Recognition of an ApeA N-terminal domain by a minibinder

The site on this ApeA N-terminal domain-containing protein from Eubacteriales poses a mixed chemical problem. It presents a strand edge, nonpolar side chains and scattered charges, and a partner must compensate for the water it displaces from each polar group.

Target sequence: MFKTIKIESNLELPYNLIDIRDGEKRFMFSFKCFDDNQSEYSIQAGGVTGKFEVTYKCSGIDSKFECDITIGNLYYFYIELENVYECLPGIEPVAVLKNYGETLNRTNMTFTFDKLGHCNVSGCFKNASDGYNSGIIFELQIDMSYIYDILTSLERFFDELKRIQGHSKFY

Starting minibinder, 67 residues: MKMKLVVVEFPLKNGGTVSVVAMKVDDEEEPDMIVEYEGDDEDLEDLVSDEELEAMFKEAYEELKNF

Here is the predicted structure of the unmutated complex.
Amino acid sequence: MFKTIKIESNLELPYNLIDIRDGEKRFMFSFKCFDDNQSEYSIQAGGVTGKFEVTYKCSGIDSKFECDITIGNLYYFYIELENVYECLPGIEPVAVLKNYGETLNRTNMTFTFDKLGHCNVSGCFKNASDGYNSGIIFELQIDMSYIYDILTSLERFFDELKRIQGHSKFY
Amino acid sequence: MKMKLVVVEFPLKNGGTVSVVAMKVDDEEEPDMIVEYEGDDEDLEDLVSDEELEAMFKEAYEELKNF
């Protein structure tokens, strides 16, 4: 007979992974749910696809829409950011979130650091709901206190996935 | 809201396992489903008929609704 396992996540959804602010500019990035219809053979492309909510606000812009990113590519971003944070006079000045192997540049966000720990965040996110015909491009500046908060949120997110991974593999 | 998951594992005759993961986030309209096969290097389509796969999805869906 088959086995059935029931799990409730410990994280509240949508789960805020990134919530950064530079004056009137605010960028938020939250996990909503996993995408459906994943093939068991899709792991080489970065694992299960996640659905994420992107919010960007500034003077004259107030946008909120959905984008898709594989969980493995989010994990790679987390590892890059962690390496930068821990290598303080750091030789690793960049952490990048994107869907590697994708021919269309629908999601790309780059964290670039200076020697003092100031971080420039440059992003391009296209709206999945309208066939990637709209989106946002933004740039803002943050300090290392935001990086710590982001790493804490990412660590908790991936710890939760490890807790439930024995029932499914997400990345 | 918190995500609820149900994992139903279906052992196959070849010794492999099909796992159907059903998920919802307190939005009961459209649960998400993931199918995973763990076993020998064969295509799932050759191991499980469409009717069998549909039954597996239905089982996982019902378990999630009852959760």

All structures and outcomes here are computed predictions, and none comes from an assay. Each step mutates the reference, meaning the best design so far. Residues belong to the binder unless assigned to the target.

1. The F67->Y mutant is predicted to bind about as well as the starting design, which remains the reference. Either terminal ring lies against target K6 and I7. The added hydroxyl brings no evident advantage, and the salt bridge from E63 to target K6 is lost without apparent cost.

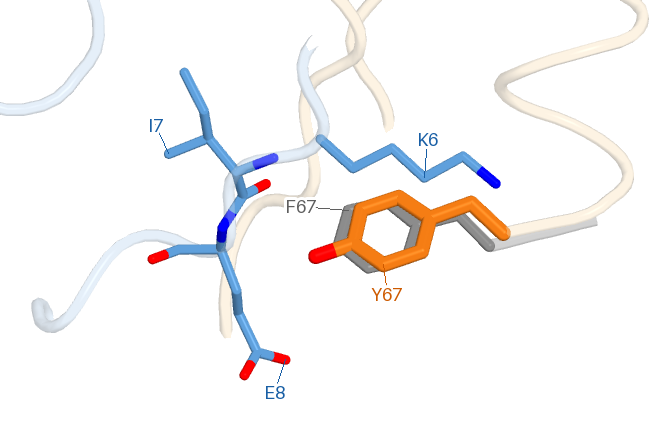
F67->Y beside target K6, I7 and E8, with the old side chain gray, the new one orange and target residues blue. Throughout, dashed lines are the polar contacts of just the one model drawn; the text goes by what most predictions agree on, which may be fewer bonds.

2. For L64->G, the computed verdict is beneficial, and the variant becomes the reference. Neither residue at this second-helix position keeps contact with the target, so the effect is presumably indirect. V8 and E59 gain contacts with target T4, and M56 with target F2, while I34 and E63 lose some packing.

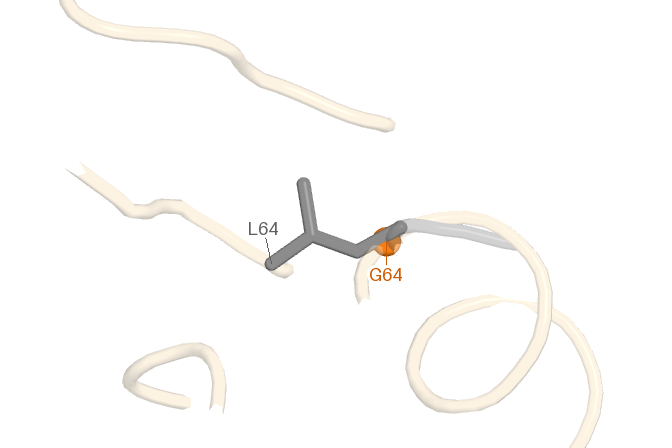
L64->G, with no target residue near enough to be drawn.

3. Against the reference, V25->S with E38->D ranks lower for predicted binding. Serine gives up the loop valine's nonpolar contact with target L13, while either acid at 38 only grazes target K169. The lost packing is a plausible cause, although the mutations are not separated.

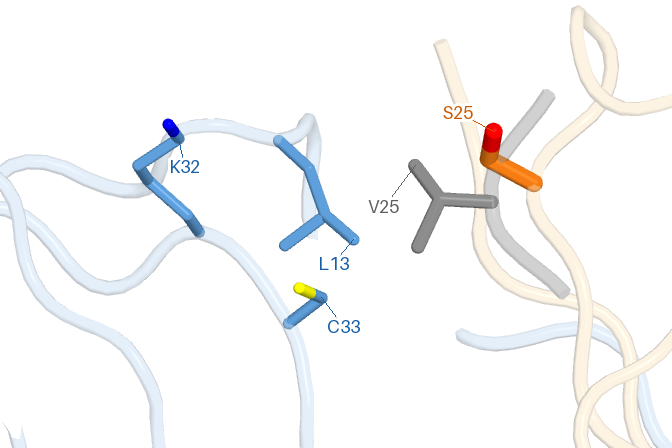
V25->S near target L13, K32 and C33.

4. The V35->R mutant is expected to bind far less avidly than the reference. The third-strand valine merely brushes target E40, yet the arginine variant cannot be placed reliably on the target. So slight a contact does not explain the loss.

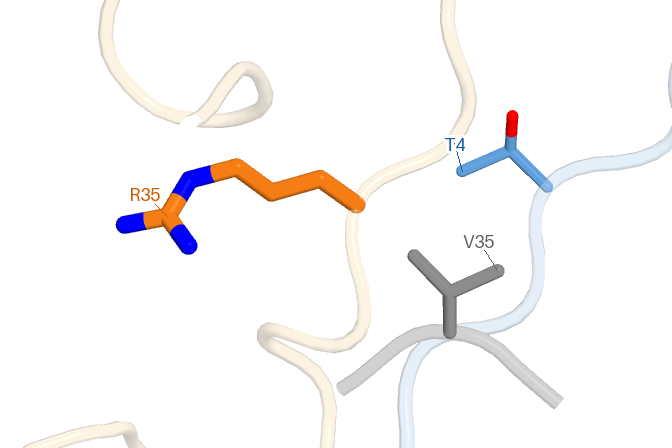
V35->R laid onto the reference pose, with target T4.

5. For M3->R with A55->V, the predicted verdict is strongly detrimental. In the reference, loop residue M3 pairs its backbone with target S9 and rests against target F34, while helical A55 hardly reaches target F2. No dependable complex emerges, possibly because arginine brings charge into nonpolar surroundings.

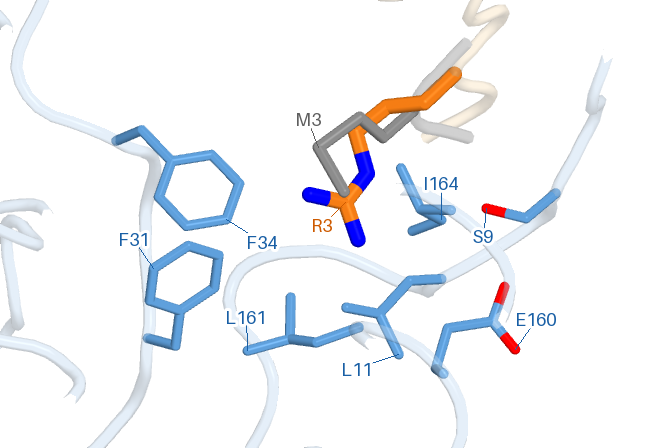
M3->R among target S9, L11, F31, F34 and I164.

6. Compared with the reference, the combination of M3->R, L5->K and E36->D ranks far lower for modelled binding, and its placement is uncertain. E36 makes only glancing contacts, but M3 and first-strand L5 cover target F34 and I164. Burying charges in their place is probably costly.

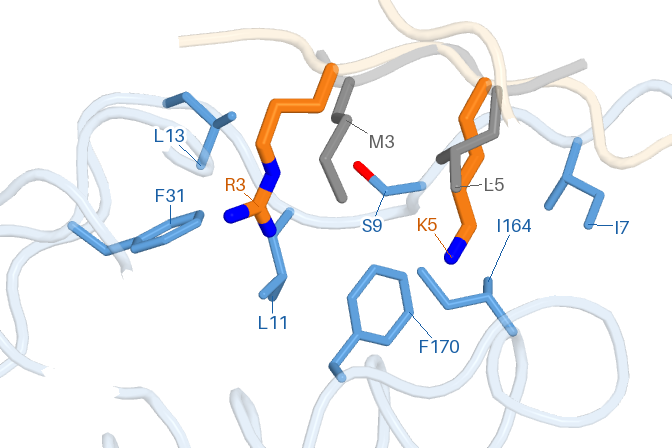
M3->R and L5->K laid onto the reference pose, with target I7, S9, F31, I164 and F170.

7. The mutant carrying V25->Y and E36->K is predicted to bind more avidly and becomes the reference. Tyrosine retains target L13, adds target C33 and hydrogen-bonds to the backbone of target F34. On the third strand, where glutamate scarcely engages, lysine lies along target I43, S168 and F170 and hydrogen-bonds to the backbone of target Q165 and S168. Its ammonium group can donate to carbonyls as a carboxylate cannot, though either mutation may supply the gain.

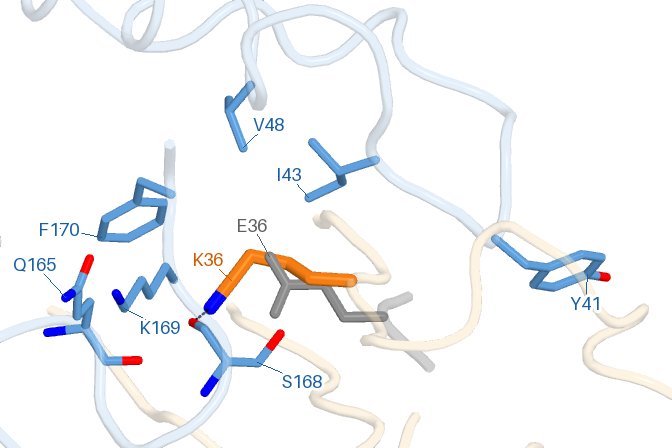
E36->K with target I43, V48, Q165, S168 and F170.

8. For L5->D, the computed verdict is detrimental. Backbone pairing with target I7 survives, but leucine's contacts with target I164 and F170 give way to a hydrogen bond with target Q165. That bond apparently cannot repay the lost packing and the desolvation of an acid.

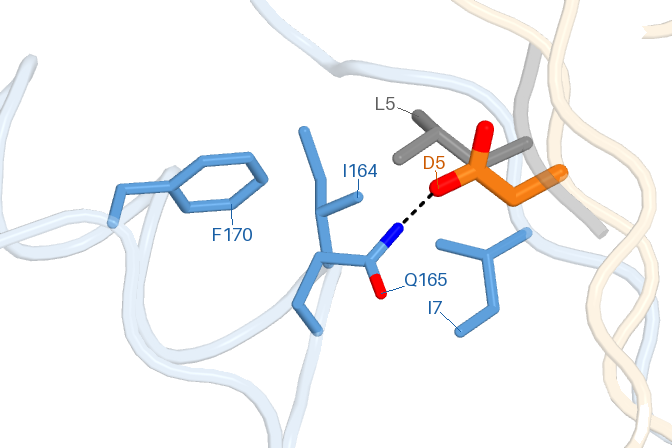
L5->D near target I7, I164, Q165 and F170.

9. Set against the reference, K4->E with S19->N ranks far lower for predicted binding. First-strand K4 lies beside target E8, so glutamate brings like charges together. This repulsion plausibly outweighs the closer contact that N19, on the second strand, makes with target S168.

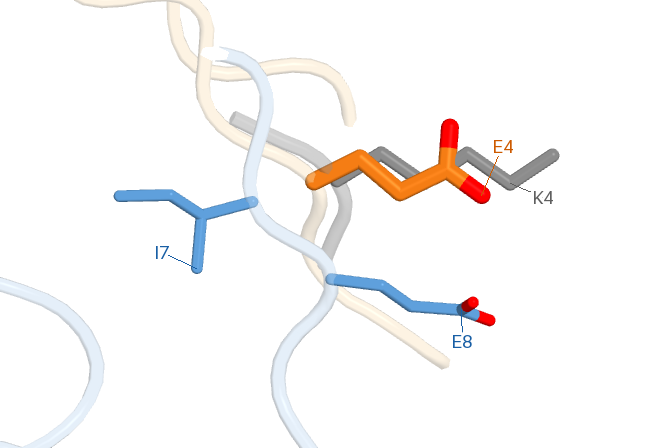
K4->E beside target I7 and E8.

10. The L5->F mutant is expected to bind less avidly than the reference. The ring keeps leucine's partners and adds target F34, but E9 loses its hydrogen bonds to target H167, and K36 its bond to target S168. Extra bulk may disturb the neighboring polar contacts.

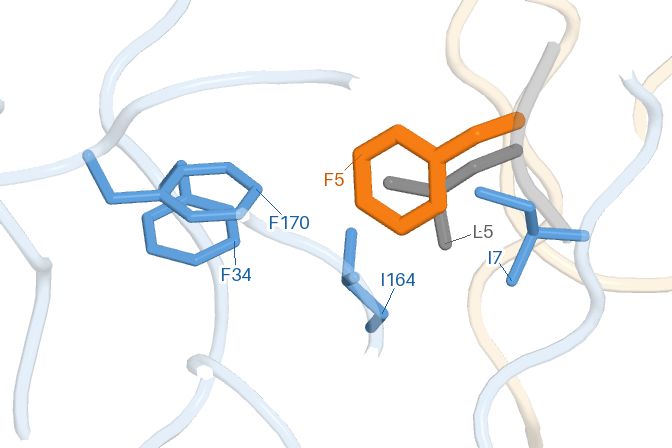
L5->F among target I7, F34, I164 and F170.

11. For L44->Q, the predicted verdict is inconsequential, and the reference stands. Neither side chain on the first helix holds a lasting contact with the target, which fits this tolerance of a polar replacement.

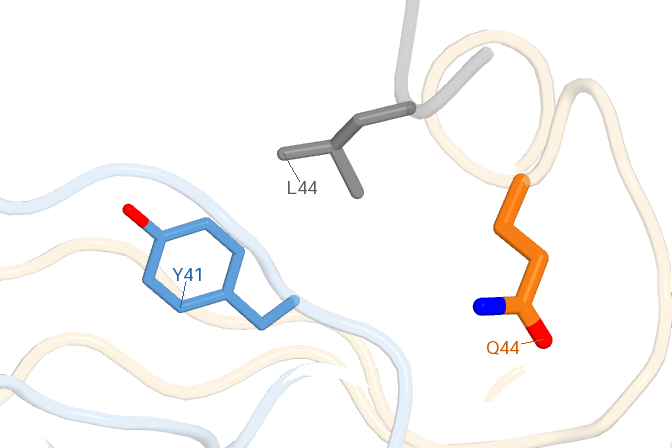
L44->Q with target Y41.

12. Benchmarked against the reference, the variant with Y25->V, D32->S and V35->F ranks higher for predicted binding and is carried forward. Valine keeps only the contact with target L13, so tyrosine's additional contacts appear dispensable. Serine stays against target D36 while removing a like-charge pairing from the third strand. F35 finds no steady partner on the target.

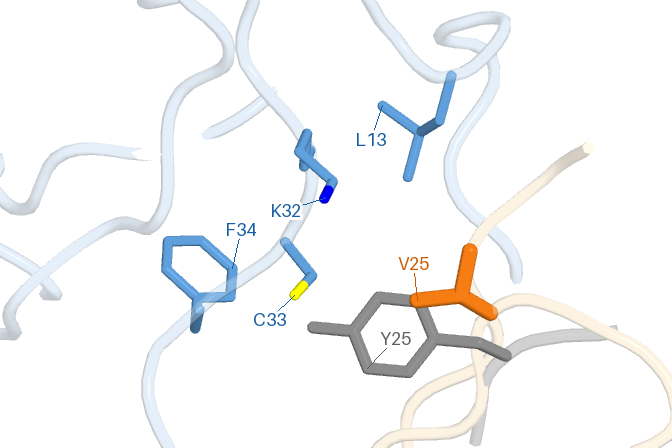
Y25->V near target L13, K32, C33 and F34.

13. The mutant combining M1->S, M3->I and K36->Q is predicted to bind less avidly. S1 preserves the backbone bonds, and I3 reaches further nonpolar partners in target L13, F31 and I164. Glutamine, however, trades lysine's bonds to target Q165 and S168 for the backbone of target K169, and leaves target V48 and F170. That exchange may be responsible, though it is not tested alone.

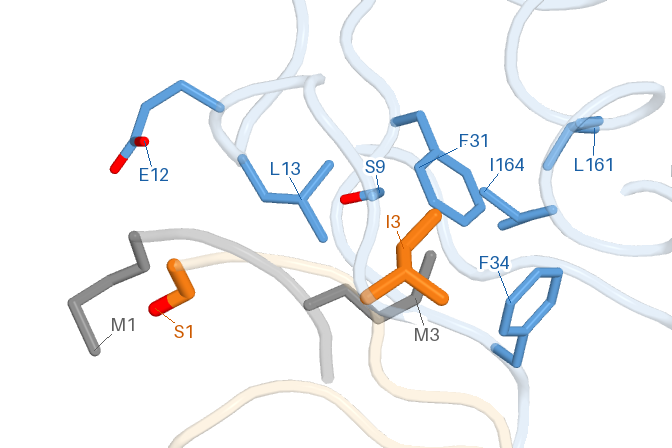
M3->I and M1->S with target S9, E12, L13, F31, F34 and I164.

14. For F35->V, the computed verdict is detrimental. This reversal isolates a contribution from phenylalanine, although neither residue steadily touches the target. E9 loses its hydrogen bonds to target H167 and L5 its packing with target I7, suggesting that the ring helps shape or seat the binder.

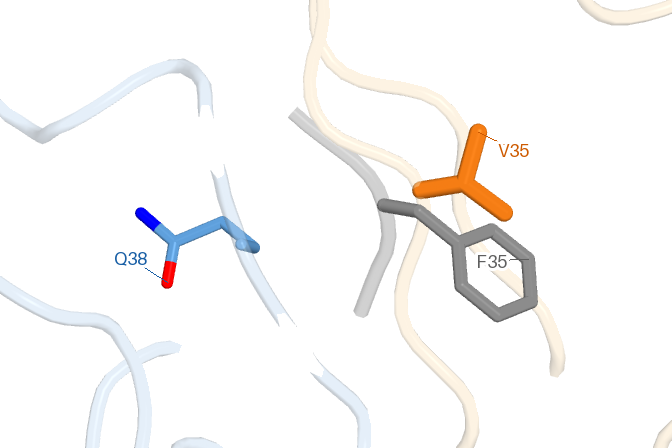
F35->V with target Q38.

15. Relative to the reference, the variant with L5->E, V7->I and F35->Y ranks lower for modelled binding. The first strand still pairs with target I5 and I7, and tyrosine gains target Q38 and Y41. A carboxylate against target I164 is the likeliest liability, echoing step 8.

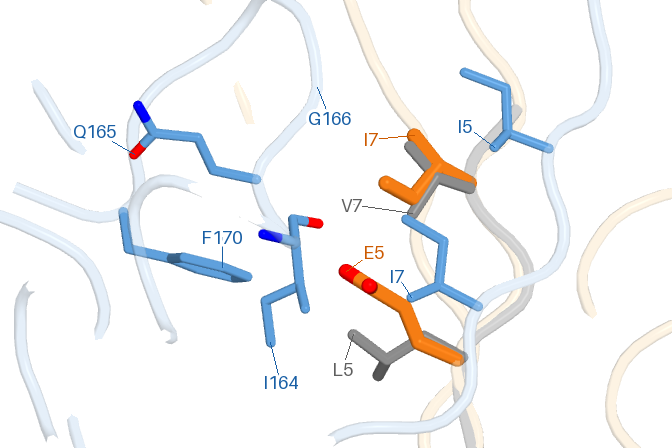
L5->E and V7->I near target I5, I7, I164 and F170.

16. The mutant with M1->G and K4->H is expected to bind far less avidly. Residue 1 keeps its backbone bonds to target E12 and L13, and histidine still meets target E8, so these contacts hardly explain so large a loss. Glycine may loosen the terminus, and a mostly neutral histidine would forgo lysine's charge attraction.

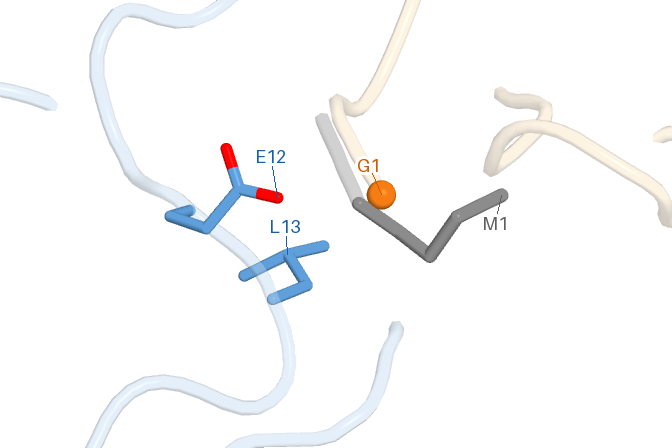
M1->G beside target E12 and L13.

17. For K2->S with S19->H, the predicted verdict is strongly detrimental. Serine hydrogen-bonds to target E8 but removes a positive charge from the loop beside it. Histidine engages target H167 and S168, while E9 loses its bonds to target H167. Weaker charge pairing, displacement of E9, or both could be at work.

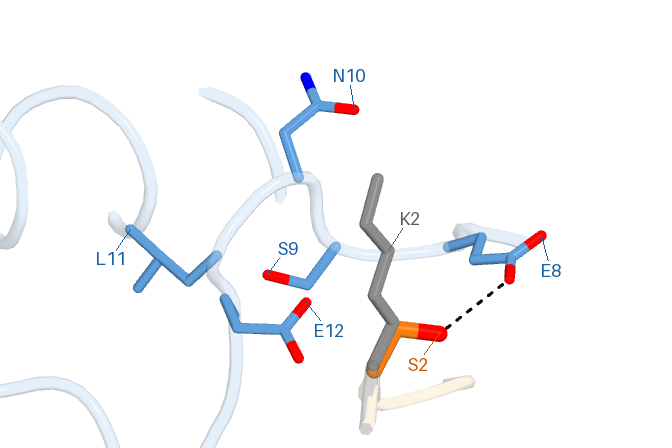
K2->S near target E8, S9, N10 and E12.

18. Against the reference, the variant with M1->V, E52->M and F67->I ranks about equally for predicted binding and is not retained. V1 keeps the backbone bonds and leans on target L13, and helical M52 settles against target F2, whereas I67 releases target K6 and I7. These changes may cancel, or each may be small.

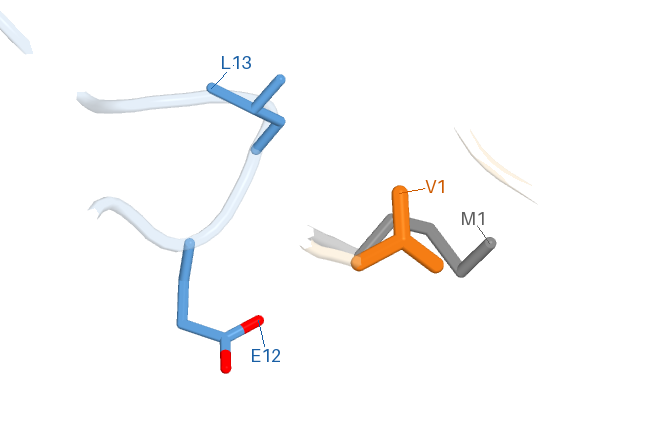
M1->V beside target E12 and L13.

19. The mutant with M3->R and F35->P is predicted to bind far less avidly, with no trustworthy bound arrangement. Arginine again replaces the methionine that meets target F34, and proline removes both the useful ring and a strand's backbone hydrogen-bond donor. Either could be disruptive.

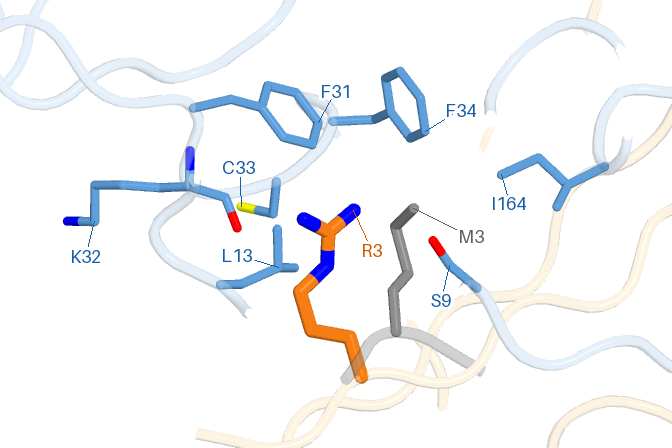
M3->R laid onto the reference pose, with target S9, L13, F31, F34 and I164.

The best design is that of step 12, which ranks far above the start for predicted binding and has a confidently modelled interface. It carries D32->S, V35->F, E36->K and L64->G.

Final sequence: MKMKLVVVEFPLKNGGTVSVVAMKVDDEEEPSMIFKYEGDDEDLEDLVSDEELEAMFKEAYEEGKNF

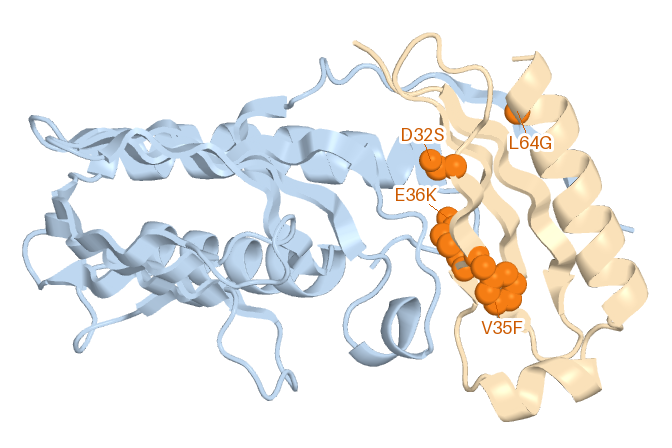
The final complex, with the target pale blue, the binder pale orange and side chains that differ from the start as orange spheres.

The predictions favor a binder whose residues 1, 3, 5, 7 and 9 pair backbone to backbone with target L13, S9, I7, I5 and K3. Around this seam they favor nonpolar side chains of moderate size: methionine at 3 against target F34, leucine at 5 against target I164, and valine at 25 against target L13. The polar preferences, inferred from combined mutations, are lysines at 2 and 4 beside target E8, neutral serine at 32 beside target D36, and lysine at 36 reaching the backbone of target Q165 and S168. Phenylalanine at 35 and glycine at 64 appear to help indirectly.

The predictions disfavor arginine at 3 or 35, charge or an aromatic ring at 5, and acids facing target acids. Variants that pull E9 away from target H167 also rank lower, even when they gain contacts elsewhere.